# Substitutions in a three-helix-face minibinder against RNA polymerase sigma-24

The target is RNA polymerase subunit sigma-24 from Bacteria candidate phyla, possibly only one domain of it.

Target sequence: MNSSSTEQYFLKAYDDYSDAIFRYCYYRIGDRELAMDLMQDTFARTWNHVAEKGEIENIRAFLYRVAKNLIIDYIRKKRSISLEQLQESGFDPGEDKTDKMQDIFDGKVVLNVVDQLDEKYRDVVIMRYIDDLGPKEIAEILGIKENAVSVRLNRALEKLRTLLPSDSDLAHMQAHK

Starting binder, the first parent sequence: SIFEVLVRFVLYAPLYVIEARDKGEEPSFESFVEFIEREVKSPEKLRELLDFIKRFYPEKYEAVLEKRRQ

Both the structures and the effects described here are computed, coming from a structure prediction model rather than measurement, and real binding may differ.

## 1. Y12→W, L15→Y and S31→G

It was predicted binding to the target that was assessed for the Y12→W, L15→Y, S31→G variant, and it bound about as strongly as the parent sequence, which stayed in place. On the binder's first helix, Y12 had packed on the target's I130; W12 kept that and reached R23. Y15 held R23 and Y27, adding Y26 and a hydrogen bond to R23's backbone. Position 31 touched nothing either way. V10 lost I104 and I18 lost R32, which may have offset the gains.

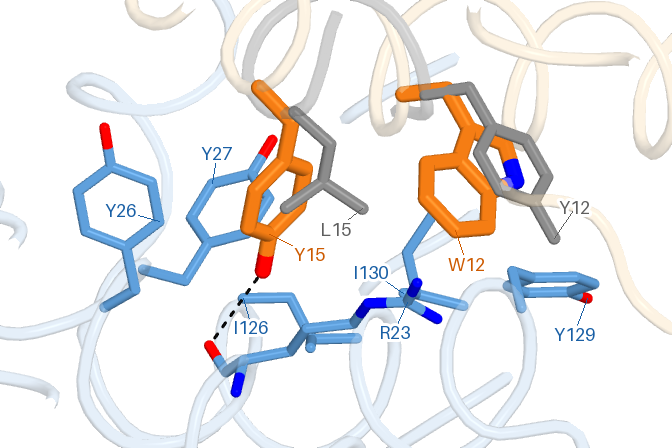
Close-up of L15→Y and Y12→W near target residues R23, Y26, Y27 and I130, with the old side chains gray, the new ones orange and the target's residues blue. The close-ups each come from a single predicted structure, whose polar contacts are dashed; only those that persist from model to model count as bonds in the text.

## 2. Y12→V, R21→L and F56→S

With Y12→V, R21→L and F56→S, the overall complex was predicted to be more loosely bound, so the parent sequence was kept. V12 still met I130, and L21 left a spot near the target's K108 to pack on D96 and K100. On helix 3, F56 had packed on L170, M173 and Q174; S56 kept only a hydrogen bond to Q174. The small polar side chain probably gave up apolar contact there, but the whole pose shifted, so the loss can't be pinned on one substitution.

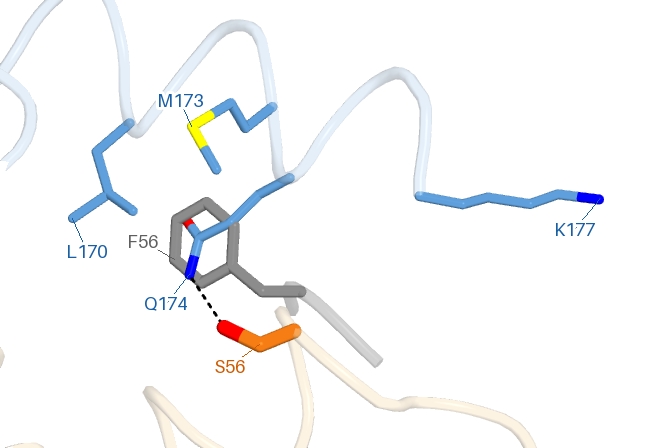
Close-up of F56→S beside target residues L170, M173 and Q174.

## 3. F3→L, E4→K and Y12→I

For the F3→L, E4→K, Y12→I variant, the predicted affinity showed a large loss, and the parent sequence stayed. F3 had packed on the target's L157, L160, R161 and L164, E4 had hydrogen-bonded to Y129, and Y12 had covered I130. The model could not place the new version reliably, so there are no new contacts to read. Reversing the charge at position 4 and shrinking two aromatics are both plausible causes, but nothing here separates them.

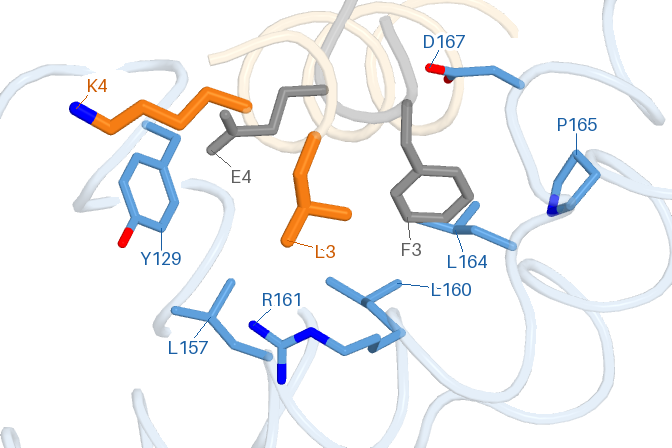
Close-up of F3→L and E4→K near target residues Y129, L157, L160, R161 and L164.

## 4. V17→L, F29→L and F56→E

The V17→L, F29→L, F56→E variant of this binder was predicted to be much the same as the parent sequence in binding, and was not carried forward. L17 gained packing on the target's F105, while L29 lost its hold on that same residue. E56 gave up L170, M173 and Q174 altogether. F9 newly reached F105, though L6, V10 and L11 each dropped a contact. The larger apolar side chain at 17 may have helped balance the losses.

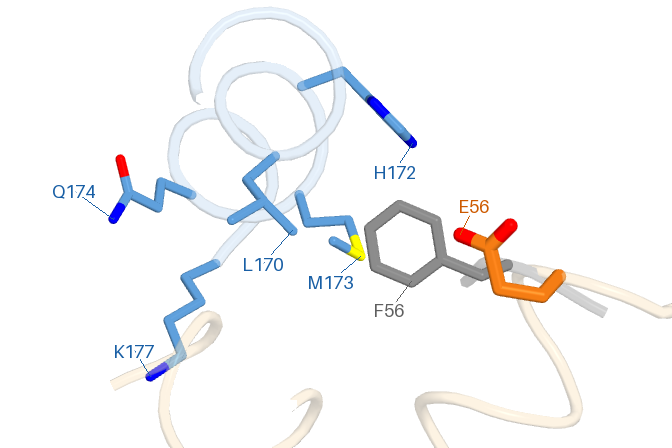
Close-up of F56→E near target residues L170, M173 and Q174.

## 5. I2→D, L15→F and P58→I

As a variant of the parent sequence, I2→D, L15→F, P58→I was predicted to be a weaker binder of the target, and it was dropped. F15 packed on F22, R23, Y26 and Y27, more than L15 had managed. At the start of helix 1, however, I2 had packed on L170 and D2 touched nothing, while L6 let go of L170 too. Position 58 made no lasting contact. A charged residue replacing an apolar one at position 2 is the likelier culprit, though it wasn't tested alone.

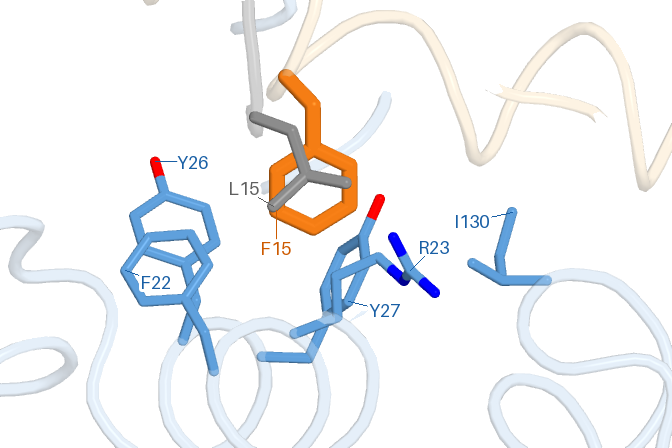
Close-up of L15→F near target residues F22, R23, Y26 and Y27.

## 6. Y12→W

The interaction made by the Y12→W variant was predicted to gain strength over the parent sequence, and W12 was carried forward. This time the substitution stood alone, so the credit is its own. W12 stayed on I130 and added R23, probably because its larger aromatic surface covers more of the target. Elsewhere F9 gained F105, V17 gained V110 and E39 formed a salt bridge with R23, against losses at V10, L11 and Y57.

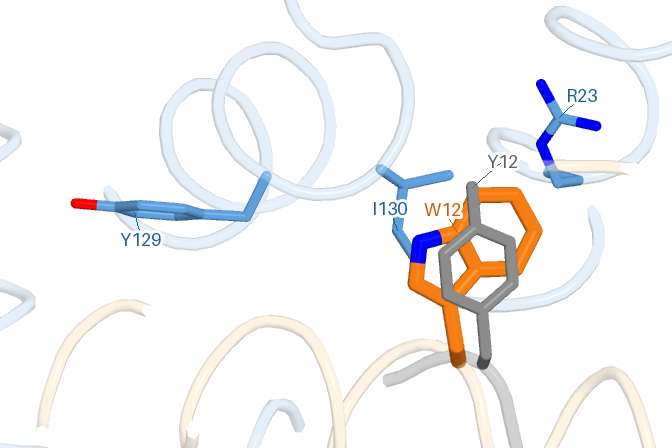
Close-up of Y12→W near target residues R23, Y129 and I130.

## 7. L6→Q, P14→K and E19→Y

It was again predicted binding that was assessed for the L6→Q, P14→K, E19→Y variant, and it bound more strongly than the parent sequence. All three substitutions were carried forward. Q6 kept L164 and L170 but lost M101 and P165. K14 exchanged V110 for Y27 and a salt bridge with the target's D115, a sensible pairing of opposite charges. Y19 only grazed Y26. The pose shifted as well, so the gain belongs to the set.

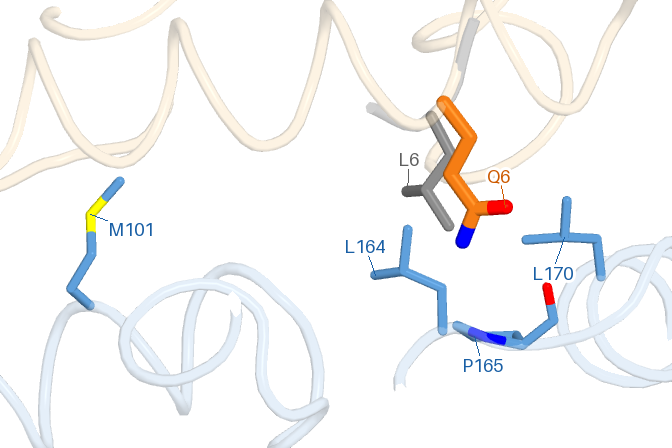
Close-up of L6→Q near target residues M101, L164, P165 and L170.

## 8. F3→E, D22→K and E25→F

With F3→E, D22→K and E25→F, the overall complex was predicted to be far more loosely bound, and the parent sequence stayed. E3 formed a salt bridge with R161 but lost L157, L160 and L164. K22 gave up a hydrogen bond to Y26, leaving only a light touch on G30 and D31; position 25 was idle throughout. One salt bridge probably doesn't repay the loss of an aromatic from a leucine-rich patch, although D22→K may have contributed.

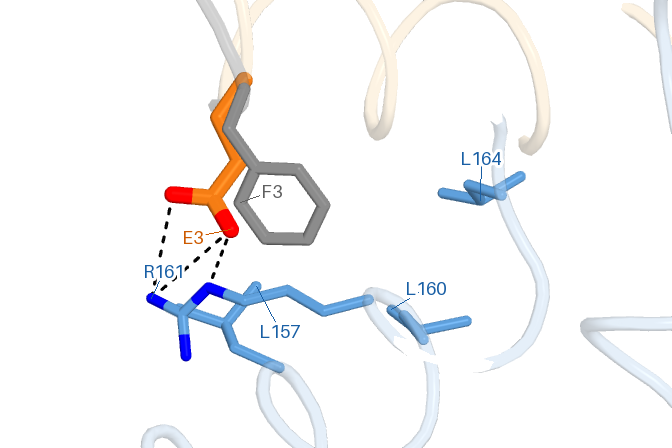
Close-up of F3→E near target residues L157, L160, R161 and L164.

## 9. S28→D, Y57→F and E59→D

For the S28→D, Y57→F, E59→D variant, predicted affinity was at rough parity, so the parent sequence was unchanged. F57 moved from F105 to M101 and Q102, still an aromatic on apolar or neutral surface. D28 and D59 made no steady contact, and their predecessors had made only slight ones. F9 traded F105 for I104.

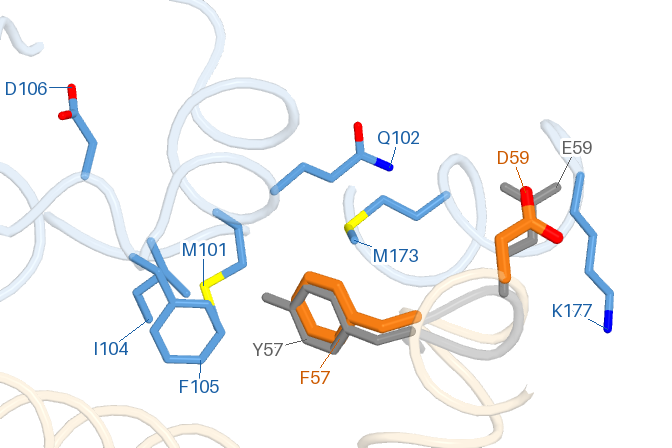
Close-up of Y57→F and E59→D near target residues M101, Q102 and F105.

## 10. I18→L, F56→R and Y57→M

The I18→L, F56→R, Y57→M variant of this binder was predicted to be about equal to the parent sequence, which was retained. R56 held L170 and added a salt bridge with the target's D167, while M57 stayed on F105. L18 kept G30 but lost its packing on Y26 and Y27, gaining a backbone hydrogen bond to Y26. The new charge pair may have compensated for lost packing.

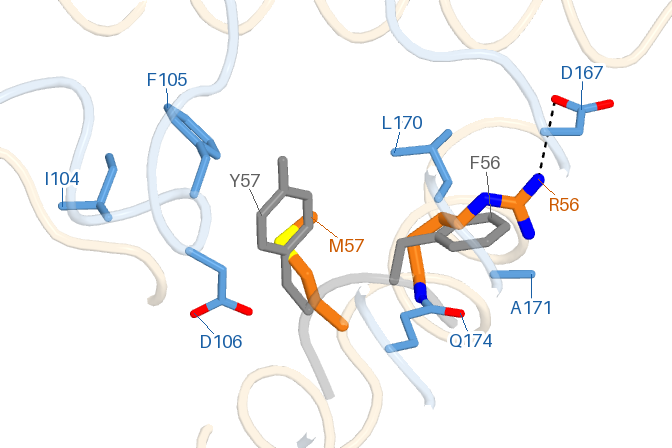
Close-up of F56→R and Y57→M near target residues F105, D167 and L170.

## 11. E4→D, Y16→F and R21→N

As a variant of the parent sequence, E4→D, Y16→F, R21→N was predicted to be an about equally effective binder of the target, and it was not adopted. D4 preserved both the hydrogen bond to Y129 and the packing on it, consistent with keeping an acid there. F16 lost M101, but A20 picked it up. N21 packed on K97, which R21 had only brushed.

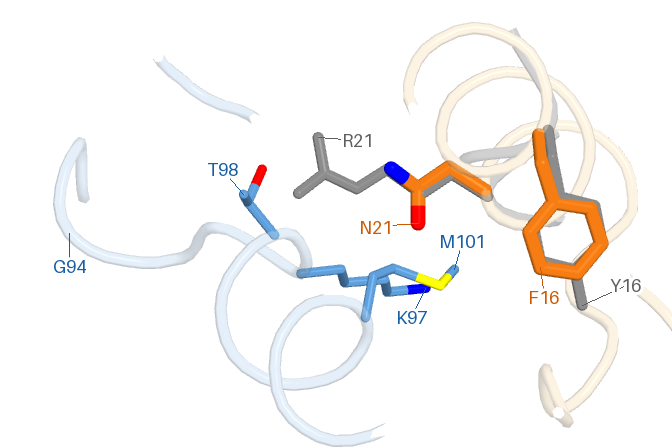
Close-up of R21→N and Y16→F near target residues K97, T98 and M101.

## 12. P27→I

The interaction made by the P27→I variant was predicted to roughly keep the strength of the parent sequence, which stayed as it was. In the loop after helix 1, P27 had packed on M101; I27 merely brushed F105, and V17 lost M101 too. The contacts alone would suggest a loss, so they don't explain the level result.

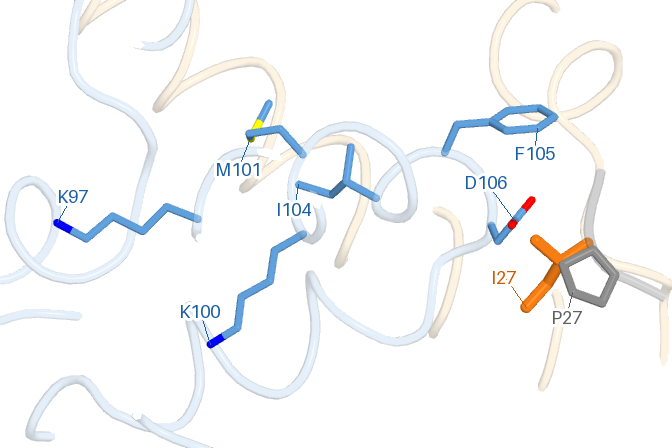
Close-up of P27→I near target residues M101, I104 and F105.

## 13. K14→Q, L15→F and K23→M

When predicted binding was assessed for the K14→Q, L15→F, K23→M variant, it bound more strongly than the parent sequence, and all three substitutions were carried forward. Q14 gave up the salt bridge with D115 but stayed on Y27 and hydrogen-bonded to it. F15 kept R23 and Y27 and added Y26 and I130. M23 packed on R32, where K23 had touched nothing. Extra aromatic and apolar contact probably outweighed the lost charge pair, though the three weren't separated.

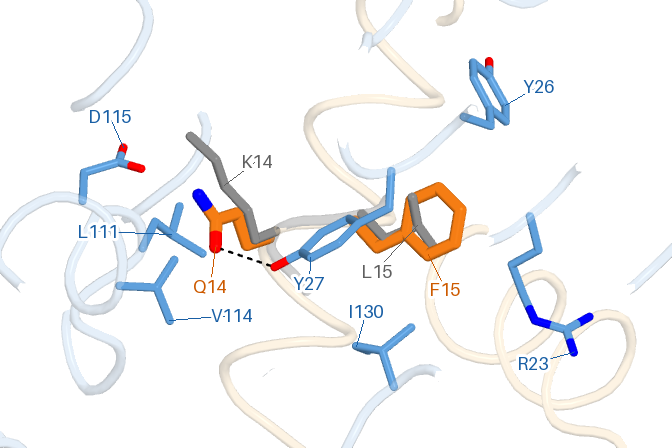
Close-up of K14→Q and L15→F near target residues R23, Y26, Y27, D115 and I130.

## 14. V17→I, Y19→E and M23→K

With V17→I, Y19→E and M23→K, the overall complex was predicted to be more loosely bound, and the parent sequence stayed. I17 kept M101 but lost L111, E19 still packed on Y26, and K23 lost R32. Putting a positive charge back near the target's arginine is a plausible cause, but F3 and Q6 also lost contacts.

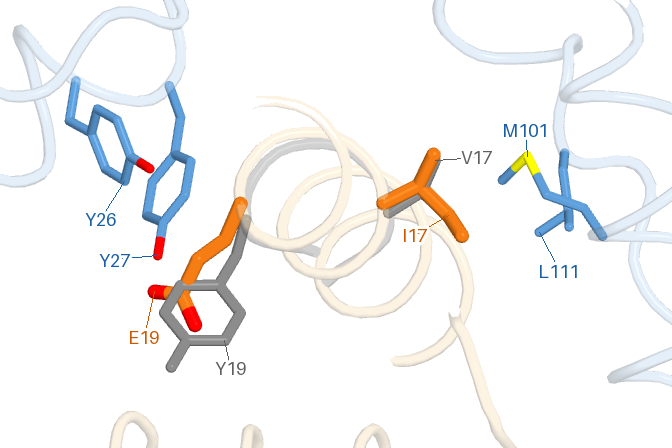
Close-up of V17→I and Y19→E near target residues Y26, M101 and L111.

## 15. R21→K

For the R21→K variant, predicted affinity was at about parity, so the parent sequence stood. K21 packed on M101, which R21 had barely reached along with T98. The positive charge was unchanged, which fits the small effect.

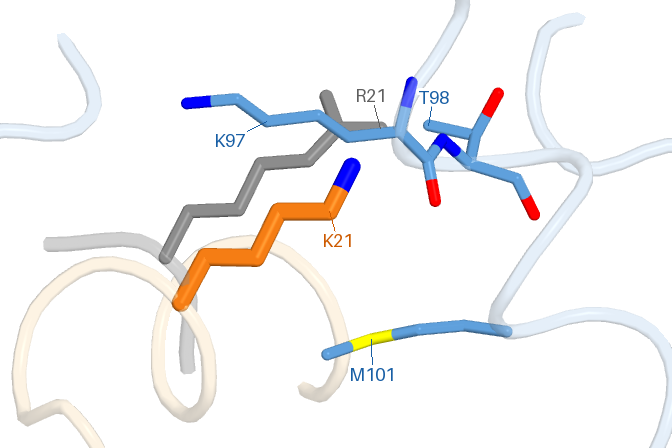
Close-up of R21→K near target residues K97, T98 and M101.

## What this target wants from a binder

The overall best is the parent sequence left by trial 13, carrying L6→Q, Y12→W, P14→Q, L15→F, E19→Y and K23→M. It was predicted to bind far better than the starting design.

Final binder: SIFEVQVRFVLWAQFYVIYARDMGEEPSFESFVEFIEREVKSPEKLRELLDFIKRFYPEKYEAVLEKRRQ

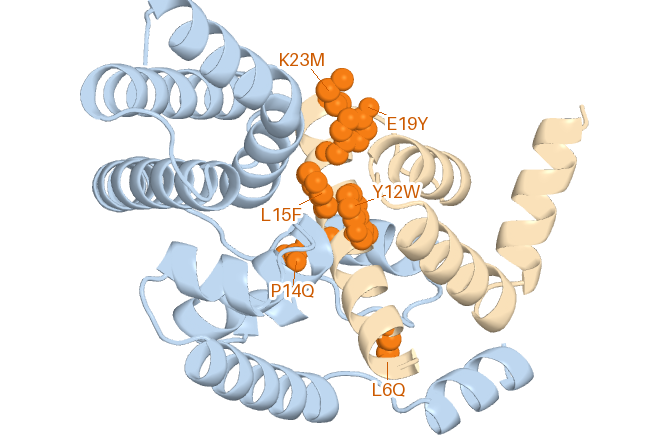
The whole final complex, with the target pale blue, the binder pale orange and the side chains that differ from the start shown as orange spheres.

The predictions favor a first helix that carries most of the interface. Position 3 appears to want phenylalanine against L157, L160 and L164: both variants that changed it fell far behind, though never alone. Position 4 suits an acid facing Y129; aspartate was tolerated, while lysine appeared only in a failed group. Tryptophan at 12, over I130, is the one gain isolated to a single substitution.

Position 15 makes broader contact around Y26 and Y27 as phenylalanine, but its group results were mixed. Position 14 accepted lysine or glutamine, both reaching Y27, and methionine at 23 looks better suited than lysine beside R32. Positions 21, 56 and 57 seem more forgiving, although serine at 56 came with a loss. What the predictions advise against is charge in place of apolar side chains at positions 2 and 3, and added positive charge near R32.